Student: The target is an oxidoreductase from Magnetospirillum gryphiswaldense: MSRVRLFMAASVDGYIATADGCLDWLEPYDGSDFGYDRLMAEVEVVVVGRTTFDLIAGFPAWPYPGKRVVVLTHRPLLSPPAGVECHAGDVAALTERLRRQCSADIFIDGGAQTVRAFLDADLIDHLDLFTIPILLGQGIPRFLPSRRRTSLRLADSETMAQGVVRSTYLRP

The starting binder is a nanobody, numbered sequentially along its chain: EVKLVESGGGLVQPGGSLRLSCAASGSTSGIYAMGWYRQTPGKQRDLVADIFTNGITNYGDSVKGRFTISRDNTKNTVYLQMNSLKPEDTAVYYCYGEKRSYRAYWGQGTQVTVSS

Structure prediction before any mutation:
């Protein structure tokens, strides 16, 4: 069965970006892709929110070559790239549909509201979390306030270069 | 910080060939895509070609079948082989590189001129 996956880096104090959305604090840690190529080899579908889609559509390289992409939005996309579709319904209905259609994994690539929607619906199966050895002090939280407390089971952890720690969490 | 340096541009006759190179230096870890855009005066930059670390390539419609992008992973360098060049290919060619942390880097550009 297709897994619904997160793959996220954050500071020790739990932020994924500065308050203004800047990621400059990650530049010293660009030494590896954190296993992103391996993630994408296991992924068939990427789910993103509309704000994230609009951001990445403005970048020179499309970040999901060869992947099916679902954009969570109530507004139609103008001339979407091949392989891009919209979904306006709830994320549980989307996940059920994708699991019927796909044999490989489903990657939730943000933004924060999209991640919260999947967490609130208890749909996340696999979390790869990378802790960057910095305290940002403030910023955009990795996880927005959620309607539920979710238990996880640590499956693996790894100390990586430059003091980065990867932790893989699964369903209990 | 990433620095991108293009080379290989120049003047060529219609039907001719050129090979562009783009070398990345500095903090190049995390670059997952490199490629080329081109720009004629007064117009927006158009995608020419790009290549990803997983080997996937993309081409603009007007160059498909004539241009080939490749990457030398040992040198952090991408190449654009441009064959069957036409006057319409005349432009400044910009190398770019992109990291997954939503950072894109651009070279200064190299001029390609196709004229008799």
């Amino acid at each position: 069965m297709s897994r619904v996956r997160l793959f996220m880096a954050a500071s020790v104090d739990g932020y994924i970006a500065t308050a203004d959305g800047c990621l400059d604090w990650l530049e010293p840690y660009d030494g590896s892709d954190f296993g992103y190529d391996r993630l994408m080899a296991e992924v068939e579908v990427v789910v993103v929110g509309r704000t994230t889609f609009d951001l990445i559509a403005g970048f020179p390289a499309w970040p999901y070559p060869g992947k099916r992409v679902v954009v969570l939005t109530h507004r139609p996309l103008l001339s979407p790239p091949a392989g891009v579709e919209c979904h306006a319904g709830d994320v549980a209905a989307l996940t059920e549909r994708l699991r019927r259609q796909c044999s490989a994994d489903i990657f939730i690539d943000g933004g924060a509201q999209t991640v919260r929607a999947f967490l609130d619906a208890d749909l996340i199966d696999h979390l790869d979390l990378f802790t960057i050895p910095i305290l940002l002090g403030q910023g955009i939280p990795r996880f927005l306030p959620s309607r539920r407390r979710t238990s996880l089971r640590l499956a693996d952890s790894e100390t990586m270069a430059q003091g980065v720690v990867r932790s893989t969490y699964l369903r209990p | 910080e990433v620095k991108l340096v293009e080379s290989g541009g120049g003047l060529v006759q219609p039907g001719g060939s050129l090979r562009l190179s783009c070398a990345a230096s500095g903090s190049t870890s995390g670059i997952y895509a490199m490629g080329w855009y081109r720009q004629t005066p007064g117009k927006q930059r158009d995608l020419v070609a790009d290549i990803f670390t997983n080997g996937i390539t993309n081409y603009g419609d007007s160059v498909k079948g004539r241009f080939t992008i490749s990457r030398d992973n040992t040198k952090n360098t991408v190449y654009l082989q441009m064959n069957s060049l036409k006057p319409e290919d005349t432009a400044v060619y910009y190398c770019y590189g992109e990291k997954r942390s939503y950072r894109a880097y651009w070279g200064q550009g190299t001029q390609v001129t196709v004229s008799s």

Tutor: Every structure and outcome here is a computed prediction, not a laboratory measurement.

Student: How would Phe52Leu change the binder's engagement with the target?

Tutor: It greatly weakens predicted engagement. This CDR2 phenylalanine rests against the target's Ala61, Trp62 and Pro65, and with leucine the binder cannot be placed reliably. That target loop probably needs a broad, flat ring against it.

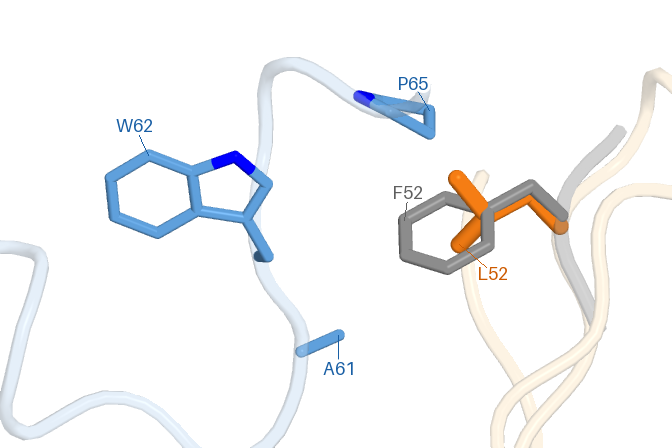
Phe52Leu, with the old side chain in gray, the new one in orange, and target Ala61, Trp62 and Pro65 in blue. In every panel, a dashed line is a polar contact in that particular model; the text goes by what most predictions agree on, which may be fewer bonds.

Student: Does Ala33Val disrupt association with the target?

Tutor: Yes, predicted association suffers badly. The CDR1 alanine only grazes target Ala61, and the valine candidate has no dependable modelled arrangement. There may be no room for branching, though so faint a contact cannot establish that.

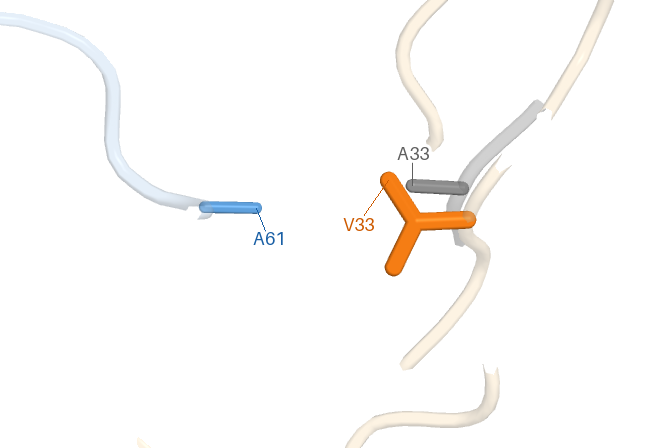
Ala33Val beside target Ala61.

Student: Imagine a candidate differing only by Tyr32Asn and Arg103Leu. How would its affinity compare?

Tutor: Its predicted affinity is far lower. Tyr32 in CDR1 lies against target Pro63, while Arg103 in CDR3 forms salt bridges with target Glu27 and Asp30. Without the ring and the charge, the binder's placement becomes uncertain, and either loss could be responsible. The starting design remains the running best.

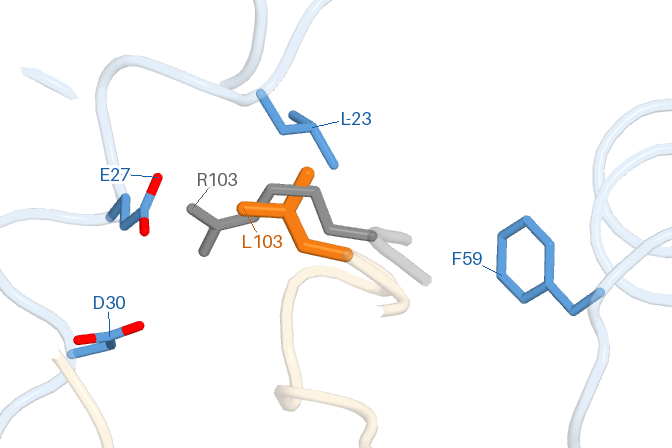
Arg103Leu with target Leu23, Glu27, Asp30 and Phe59.

Student: What happens to predicted affinity with Ser101Thr?

Tutor: It rises, and this candidate becomes the running best. The CDR3 serine only brushes target Leu23, Leu26 and Asp30, whereas threonine settles against both leucines. Its extra methyl group plausibly suits this nonpolar patch, and it still offers a hydroxyl.

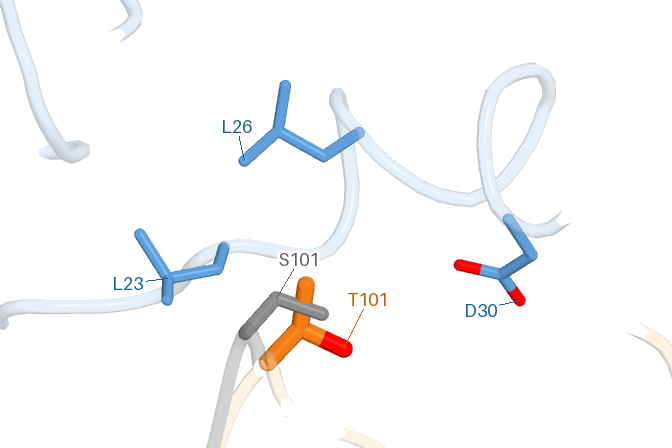
Ser101Thr with target Leu23, Leu26 and Asp30.

Student: Is Glu98Met likely to harm binding?

Tutor: No, it is predicted to help, and it is carried forward. Both side chains at this CDR3 position lie against target Phe59, Pro60 and Ala61. Glutamate's hydrogen bond to the Ala61 backbone disappears, but binder Tyr32 now makes one, while binder Gly30 and Arg103 lose their bonds to target Asp30. Methionine probably fits because it stays unbranched and flexible while removing a charge from a largely nonpolar surface.

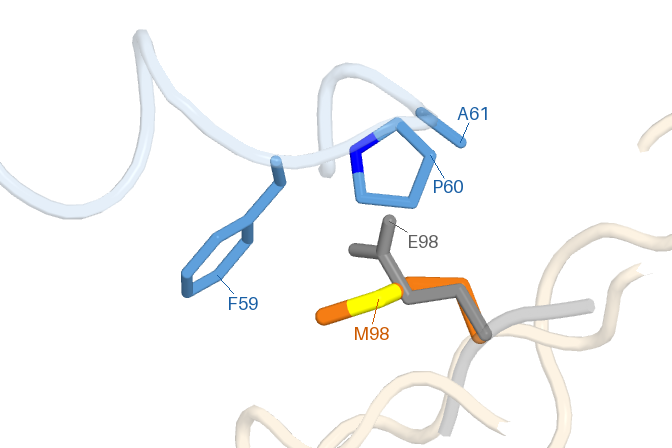
Glu98Met with target Phe59, Pro60 and Ala61.

Student: How would Gly30Leu together with Phe52Tyr affect engagement?

Tutor: They strengthen predicted engagement, and both join the running best. In CDR1, Gly30 has no stable contact, while leucine reaches target Phe34. Binder Tyr52 keeps a ring against target Pro65, trades packing on Ala61 for Trp62, and hydrogen bonds to the Trp62 backbone. The gain could come from the added nonpolar surface, the new hydroxyl or both.

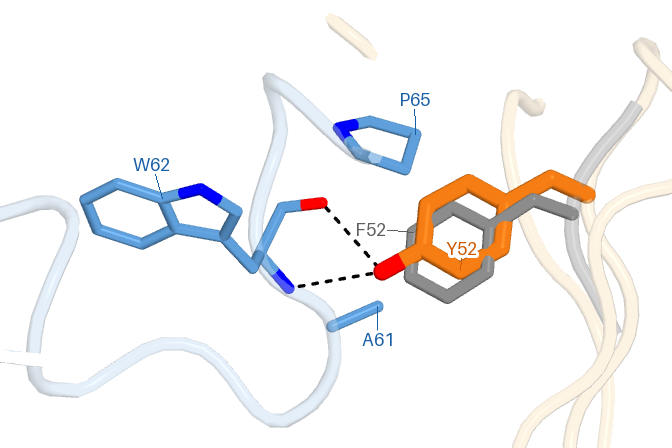
Phe52Tyr with target Ala61, Trp62 and Pro65.

Student: Do Ser27Asp and Thr28Leu disrupt association?

Tutor: No, predicted association is about the same, and neither is kept. These CDR1 changes remove hydrogen bonds to target Glu27 and Asp30, and put the new aspartate near the similarly charged Glu27. Binder Leu30 also leaves target Phe34. A salt bridge gained between binder Arg103 and target Glu27 may offset those costs.

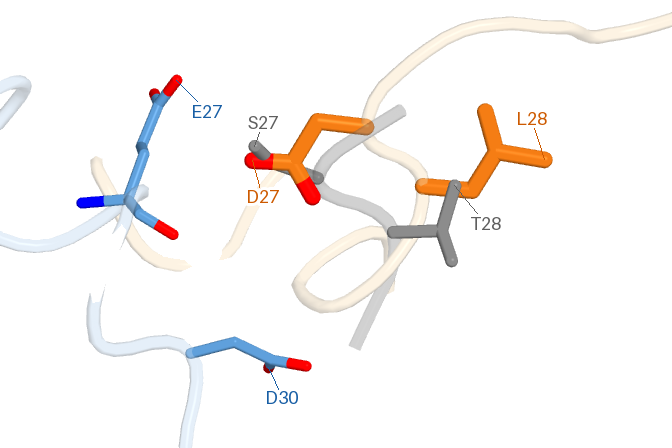
Ser27Asp and Thr28Leu with target Glu27 and Asp30.

Student: Suppose only Met34Arg and Thr53Lys separate a candidate from the running best. How does its affinity compare?

Tutor: It is predicted to be higher, so both are carried forward. In CDR2, Thr53 hydrogen bonds to target Asp37, while lysine lies against that residue and forms a salt bridge. Binder position 34, in CDR1, has no lasting target contact before or after. The charge pairing is the likelier explanation, but neither change is tried alone.

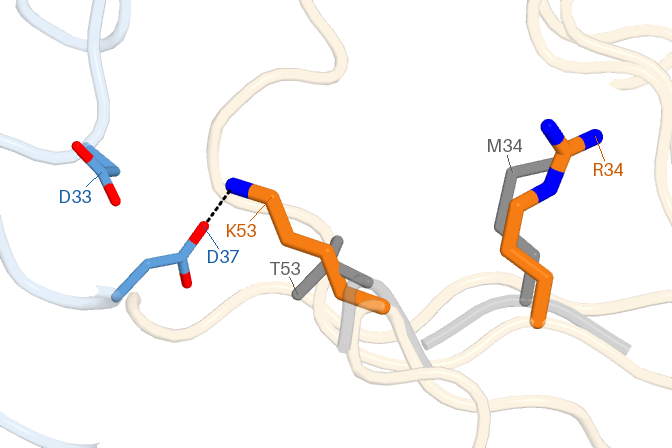
Thr53Lys and Met34Arg with target Asp33 and Asp37.

Student: Describe how predicted affinity responds to Tyr32Ile with Tyr102Trp.

Tutor: It falls steeply, and the running best stands. Binder Tyr32 spans target Ala61, Trp62 and Pro63 and hydrogen bonds to the Ala61 backbone, whereas isoleucine keeps only Pro63. In CDR3, tryptophan retains Tyr102's contacts with target Leu55, Ile56 and Phe59, but exchanges Leu23 for Thr52. The loss at position 32 looks more serious, though the bulkier tryptophan may contribute.

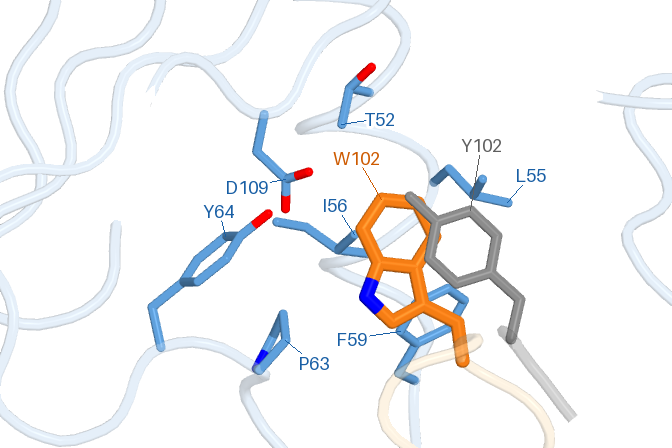
Tyr102Trp with target residues including Thr52, Leu55, Ile56 and Phe59.

Student: Are Ser27Tyr and Arg100Ile likely to be harmful?

Tutor: No, they are predicted to be neutral, and they are not adopted. Binder Ser27's hydrogen bonds to target Asp30 give way to tyrosine packing against Asp30 and Gly31, while binder Ser29 gains a hydrogen bond to the target's Ser32 backbone. In CDR3, isoleucine rests on target Tyr36, as arginine does. The exchanges seem to balance.

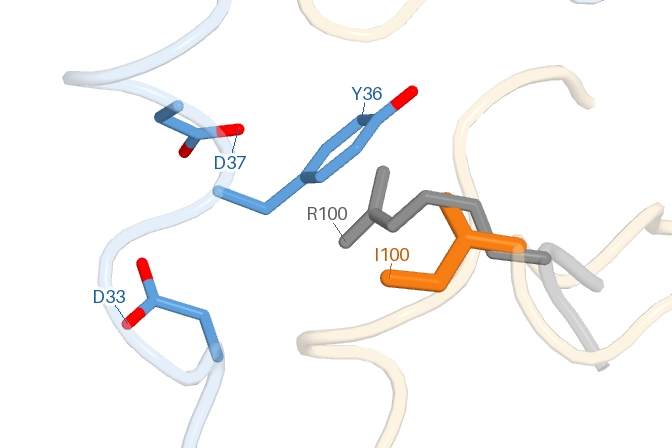
Arg100Ile with target Asp33, Tyr36 and Asp37.

Student: What would Tyr52Arg do to engagement?

Tutor: It weakens predicted engagement, so tyrosine stays. Arginine preserves the hydrogen bond to the target's Trp62 backbone and the contact with Pro65, but no longer packs against Ala61 or Trp62. Together with the earlier leucine result, this suggests that the ring matters and a hydrogen bond cannot stand in for it.

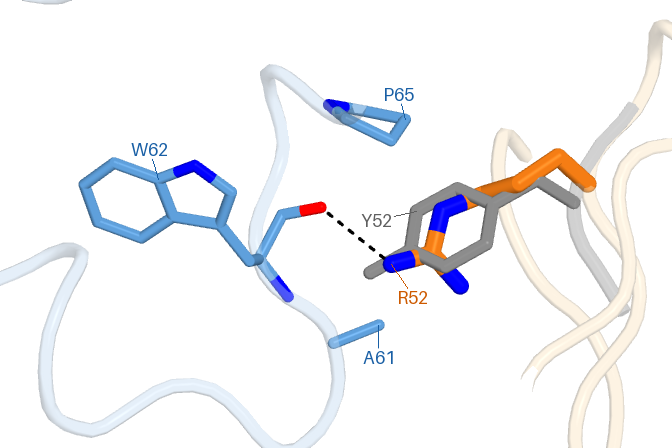
Tyr52Arg with target Ala61, Trp62 and Pro65.

Student: Does combining Tyr96Asp and Thr101Ser disrupt association?

Tutor: Yes, severely in the prediction, and both are dropped. Tyr96 in CDR3 covers target Pro60 and Ala61, while aspartate hardly reaches Pro60. In the running best, Thr101 touches target Leu26 and hydrogen bonds to Glu27, but serine only skims Leu23 and Glu27. Both changes remove nonpolar contact, so both may contribute.

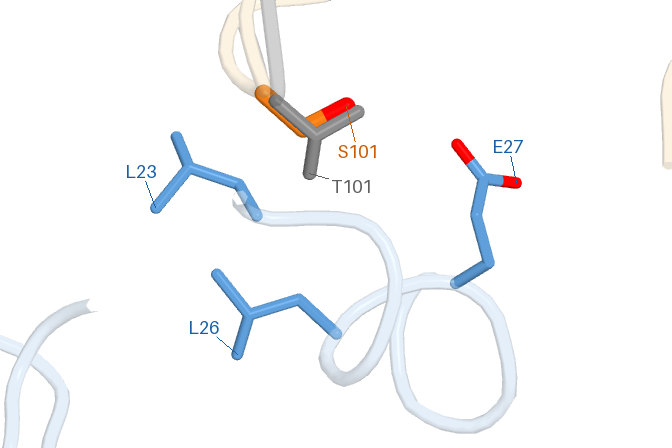
Thr101Ser with target Leu23, Leu26 and Glu27.

Student: Picture the running best with just Tyr96Ala and Arg100Tyr. How would affinity compare?

Tutor: Predicted affinity is lower, so neither is kept. Alanine loses binder Tyr96's hold on target Pro60 and Ala61, and nearby contacts along that loop rearrange. Tyrosine at binder position 100 maintains the contact with target Tyr36. That points toward the missing ring at 96, without isolating it.

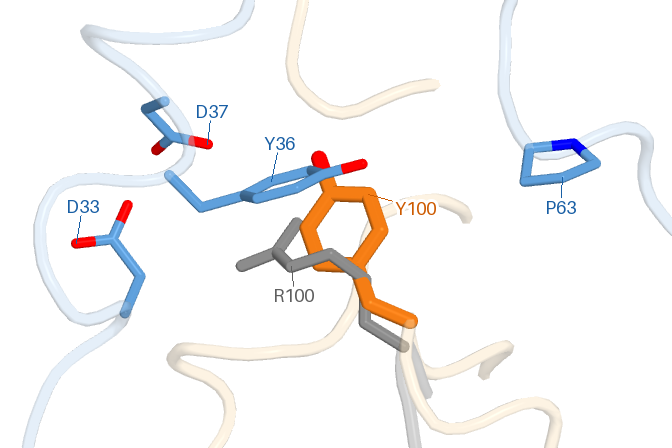
Arg100Tyr with target Asp33, Tyr36, Asp37 and Pro63.

Student: Describe the effect of Arg100Leu on predicted affinity.

Tutor: It holds steady, and the running best is unchanged. Leucine takes over arginine's contact with target Tyr36. Elsewhere, binder Lys53 gains a salt bridge to target Asp33, while binder Tyr52 and Tyr102 lose some packing. Position 100 appears to need a carbon surface more than a positive charge.

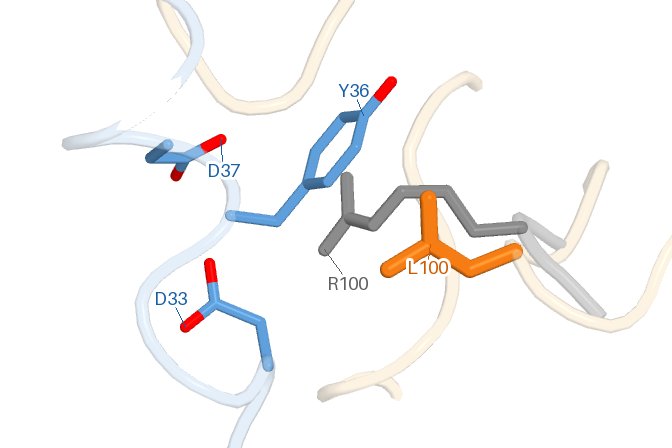
Arg100Leu with target Asp33, Tyr36 and Asp37.

Student: Is Tyr32Val likely to hurt binding?

Tutor: Yes, the predicted harm is large, and tyrosine is retained. Valine makes no persistent target contact, giving up the packing across target Ala61, Trp62 and Pro63 and the backbone hydrogen bond. This change stands alone, so it shows that binder Tyr32 matters in itself, probably because shorter side chains cannot span that loop.

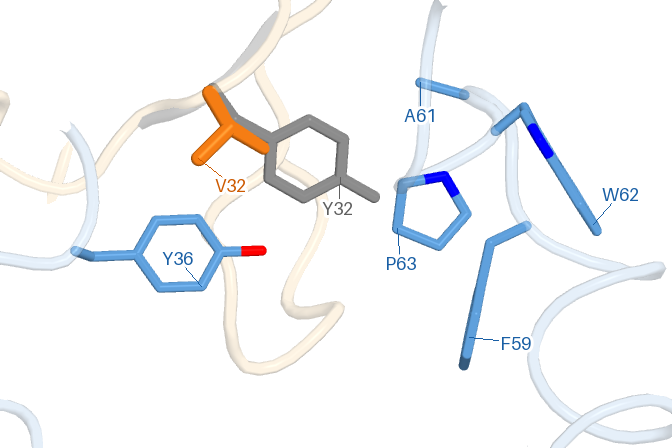
Tyr32Val with target Tyr36, Phe59, Ala61, Trp62 and Pro63.

Student: How would Met98Leu alter engagement?

Tutor: It sharply weakens predicted engagement, so methionine stays. Binder Met98 touches target Phe59 and Pro60, and leucine touches those plus Ala61, so the contacts do not explain the drop. A branched side chain may fit poorly where a slender one can adapt. Being hydrophobic is evidently not enough here.

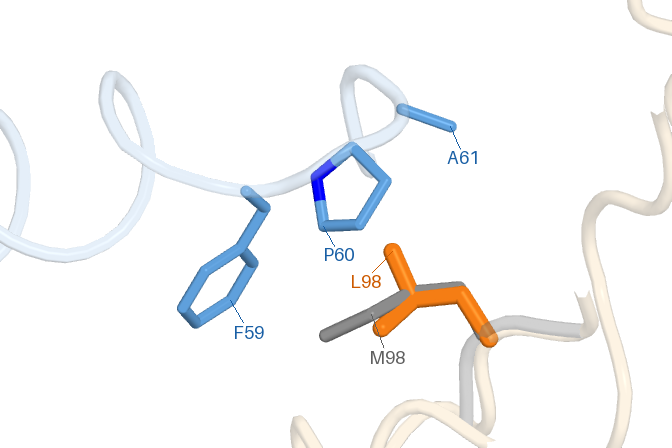
Met98Leu with target Phe59, Pro60 and Ala61.

Student: Do Tyr96Arg and Thr101Ser interfere with association?

Tutor: Yes, predicted association is much poorer, and neither is adopted. Arginine keeps tyrosine's contact with target Pro60 but not Ala61, and the binder's framework Tyr37 stops packing against Pro60. Serine touches target Leu23 but lacks threonine's Leu26 contact and Glu27 hydrogen bond. Again, the two effects cannot be separated.

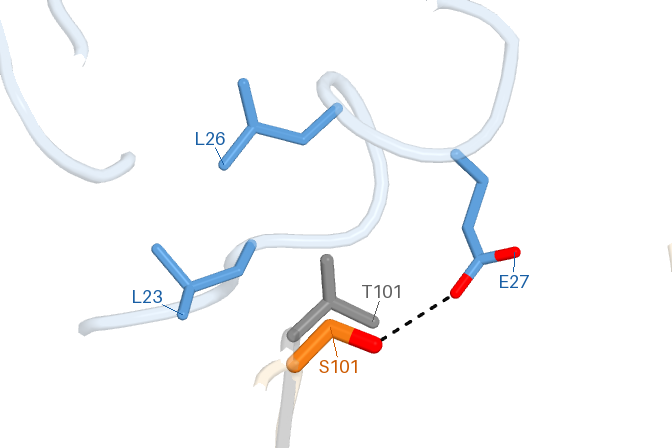
Thr101Ser beside target Leu23, Leu26 and Glu27.

Student: If Ala104Tyr were the only difference from the running best, how would affinity compare?

Tutor: It is predicted to be lower, and alanine stays. This CDR3 alanine sits against target Pro60, while tyrosine reaches Phe59 as well, and binder Met98 gains contact with target Ala61. The added contacts do not account for the decline, though a large ring may crowd an already well-covered loop.

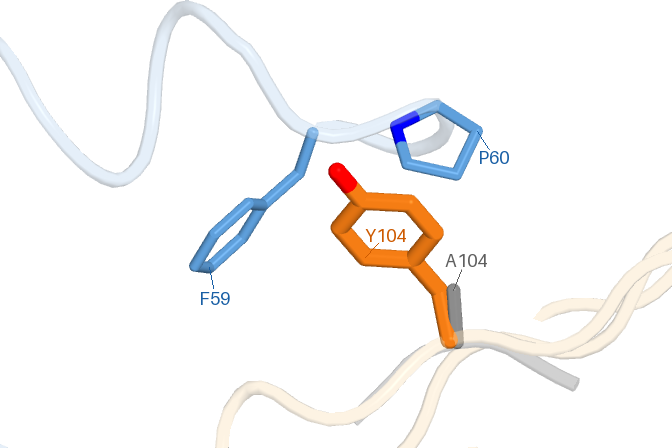
Ala104Tyr with target Phe59 and Pro60.

Student: Which design comes out best overall?

Tutor: The one carrying Gly30Leu, Met34Arg, Phe52Tyr, Thr53Lys, Glu98Met and Ser101Thr. It is predicted to bind far better than the start, and its interface is modelled with confidence. Its sequence is: EVKLVESGGGLVQPGGSLRLSCAASGSTSLIYARGWYRQTPGKQRDLVADIYKNGITNYGDSVKGRFTISRDNTKNTVYLQMNSLKPEDTAVYYCYGMKRTYRAYWGQGTQVTVSS

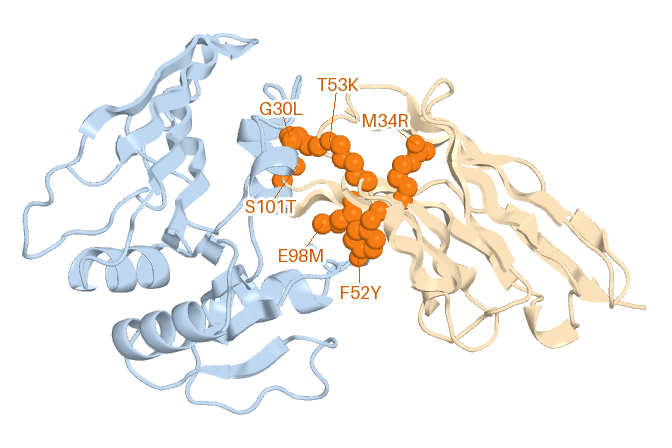
The whole final complex, with the target in pale blue, the binder in pale orange, and side chains that differ from the start as orange spheres.

Student: What does this target want from a binder?

Tutor: The predictions favor aromatic rings around the target loop from Phe59 to Pro65. Binder Tyr32 and Tyr52 both pack there and hydrogen bond to its backbone. Binder Tyr96 seems important too, although it is only ever replaced alongside another change. The same loop prefers flexible, uncharged methionine at binder position 98 and small alanine at 104, with framework Tyr37 and Trp106 also covering target Pro60.

Beyond that loop, they favor threonine at binder position 101, against target Leu26 and Glu27, with binder Tyr102 on the nearby nonpolar patch. Binder Lys53 opposite target Asp37 is favored as part of a pair of changes, as is binder Leu30, which ends up against target Asp30 and Asp33. Binder position 100 is more forgiving, accepting arginine or leucine against target Tyr36.

The predictions argue against removing the binder's rings at 32, 52 or 96, and against valine at 33, leucine at 98 or tyrosine at 104. Around this loop, a side chain's shape appears to matter more than how much of the target it touches.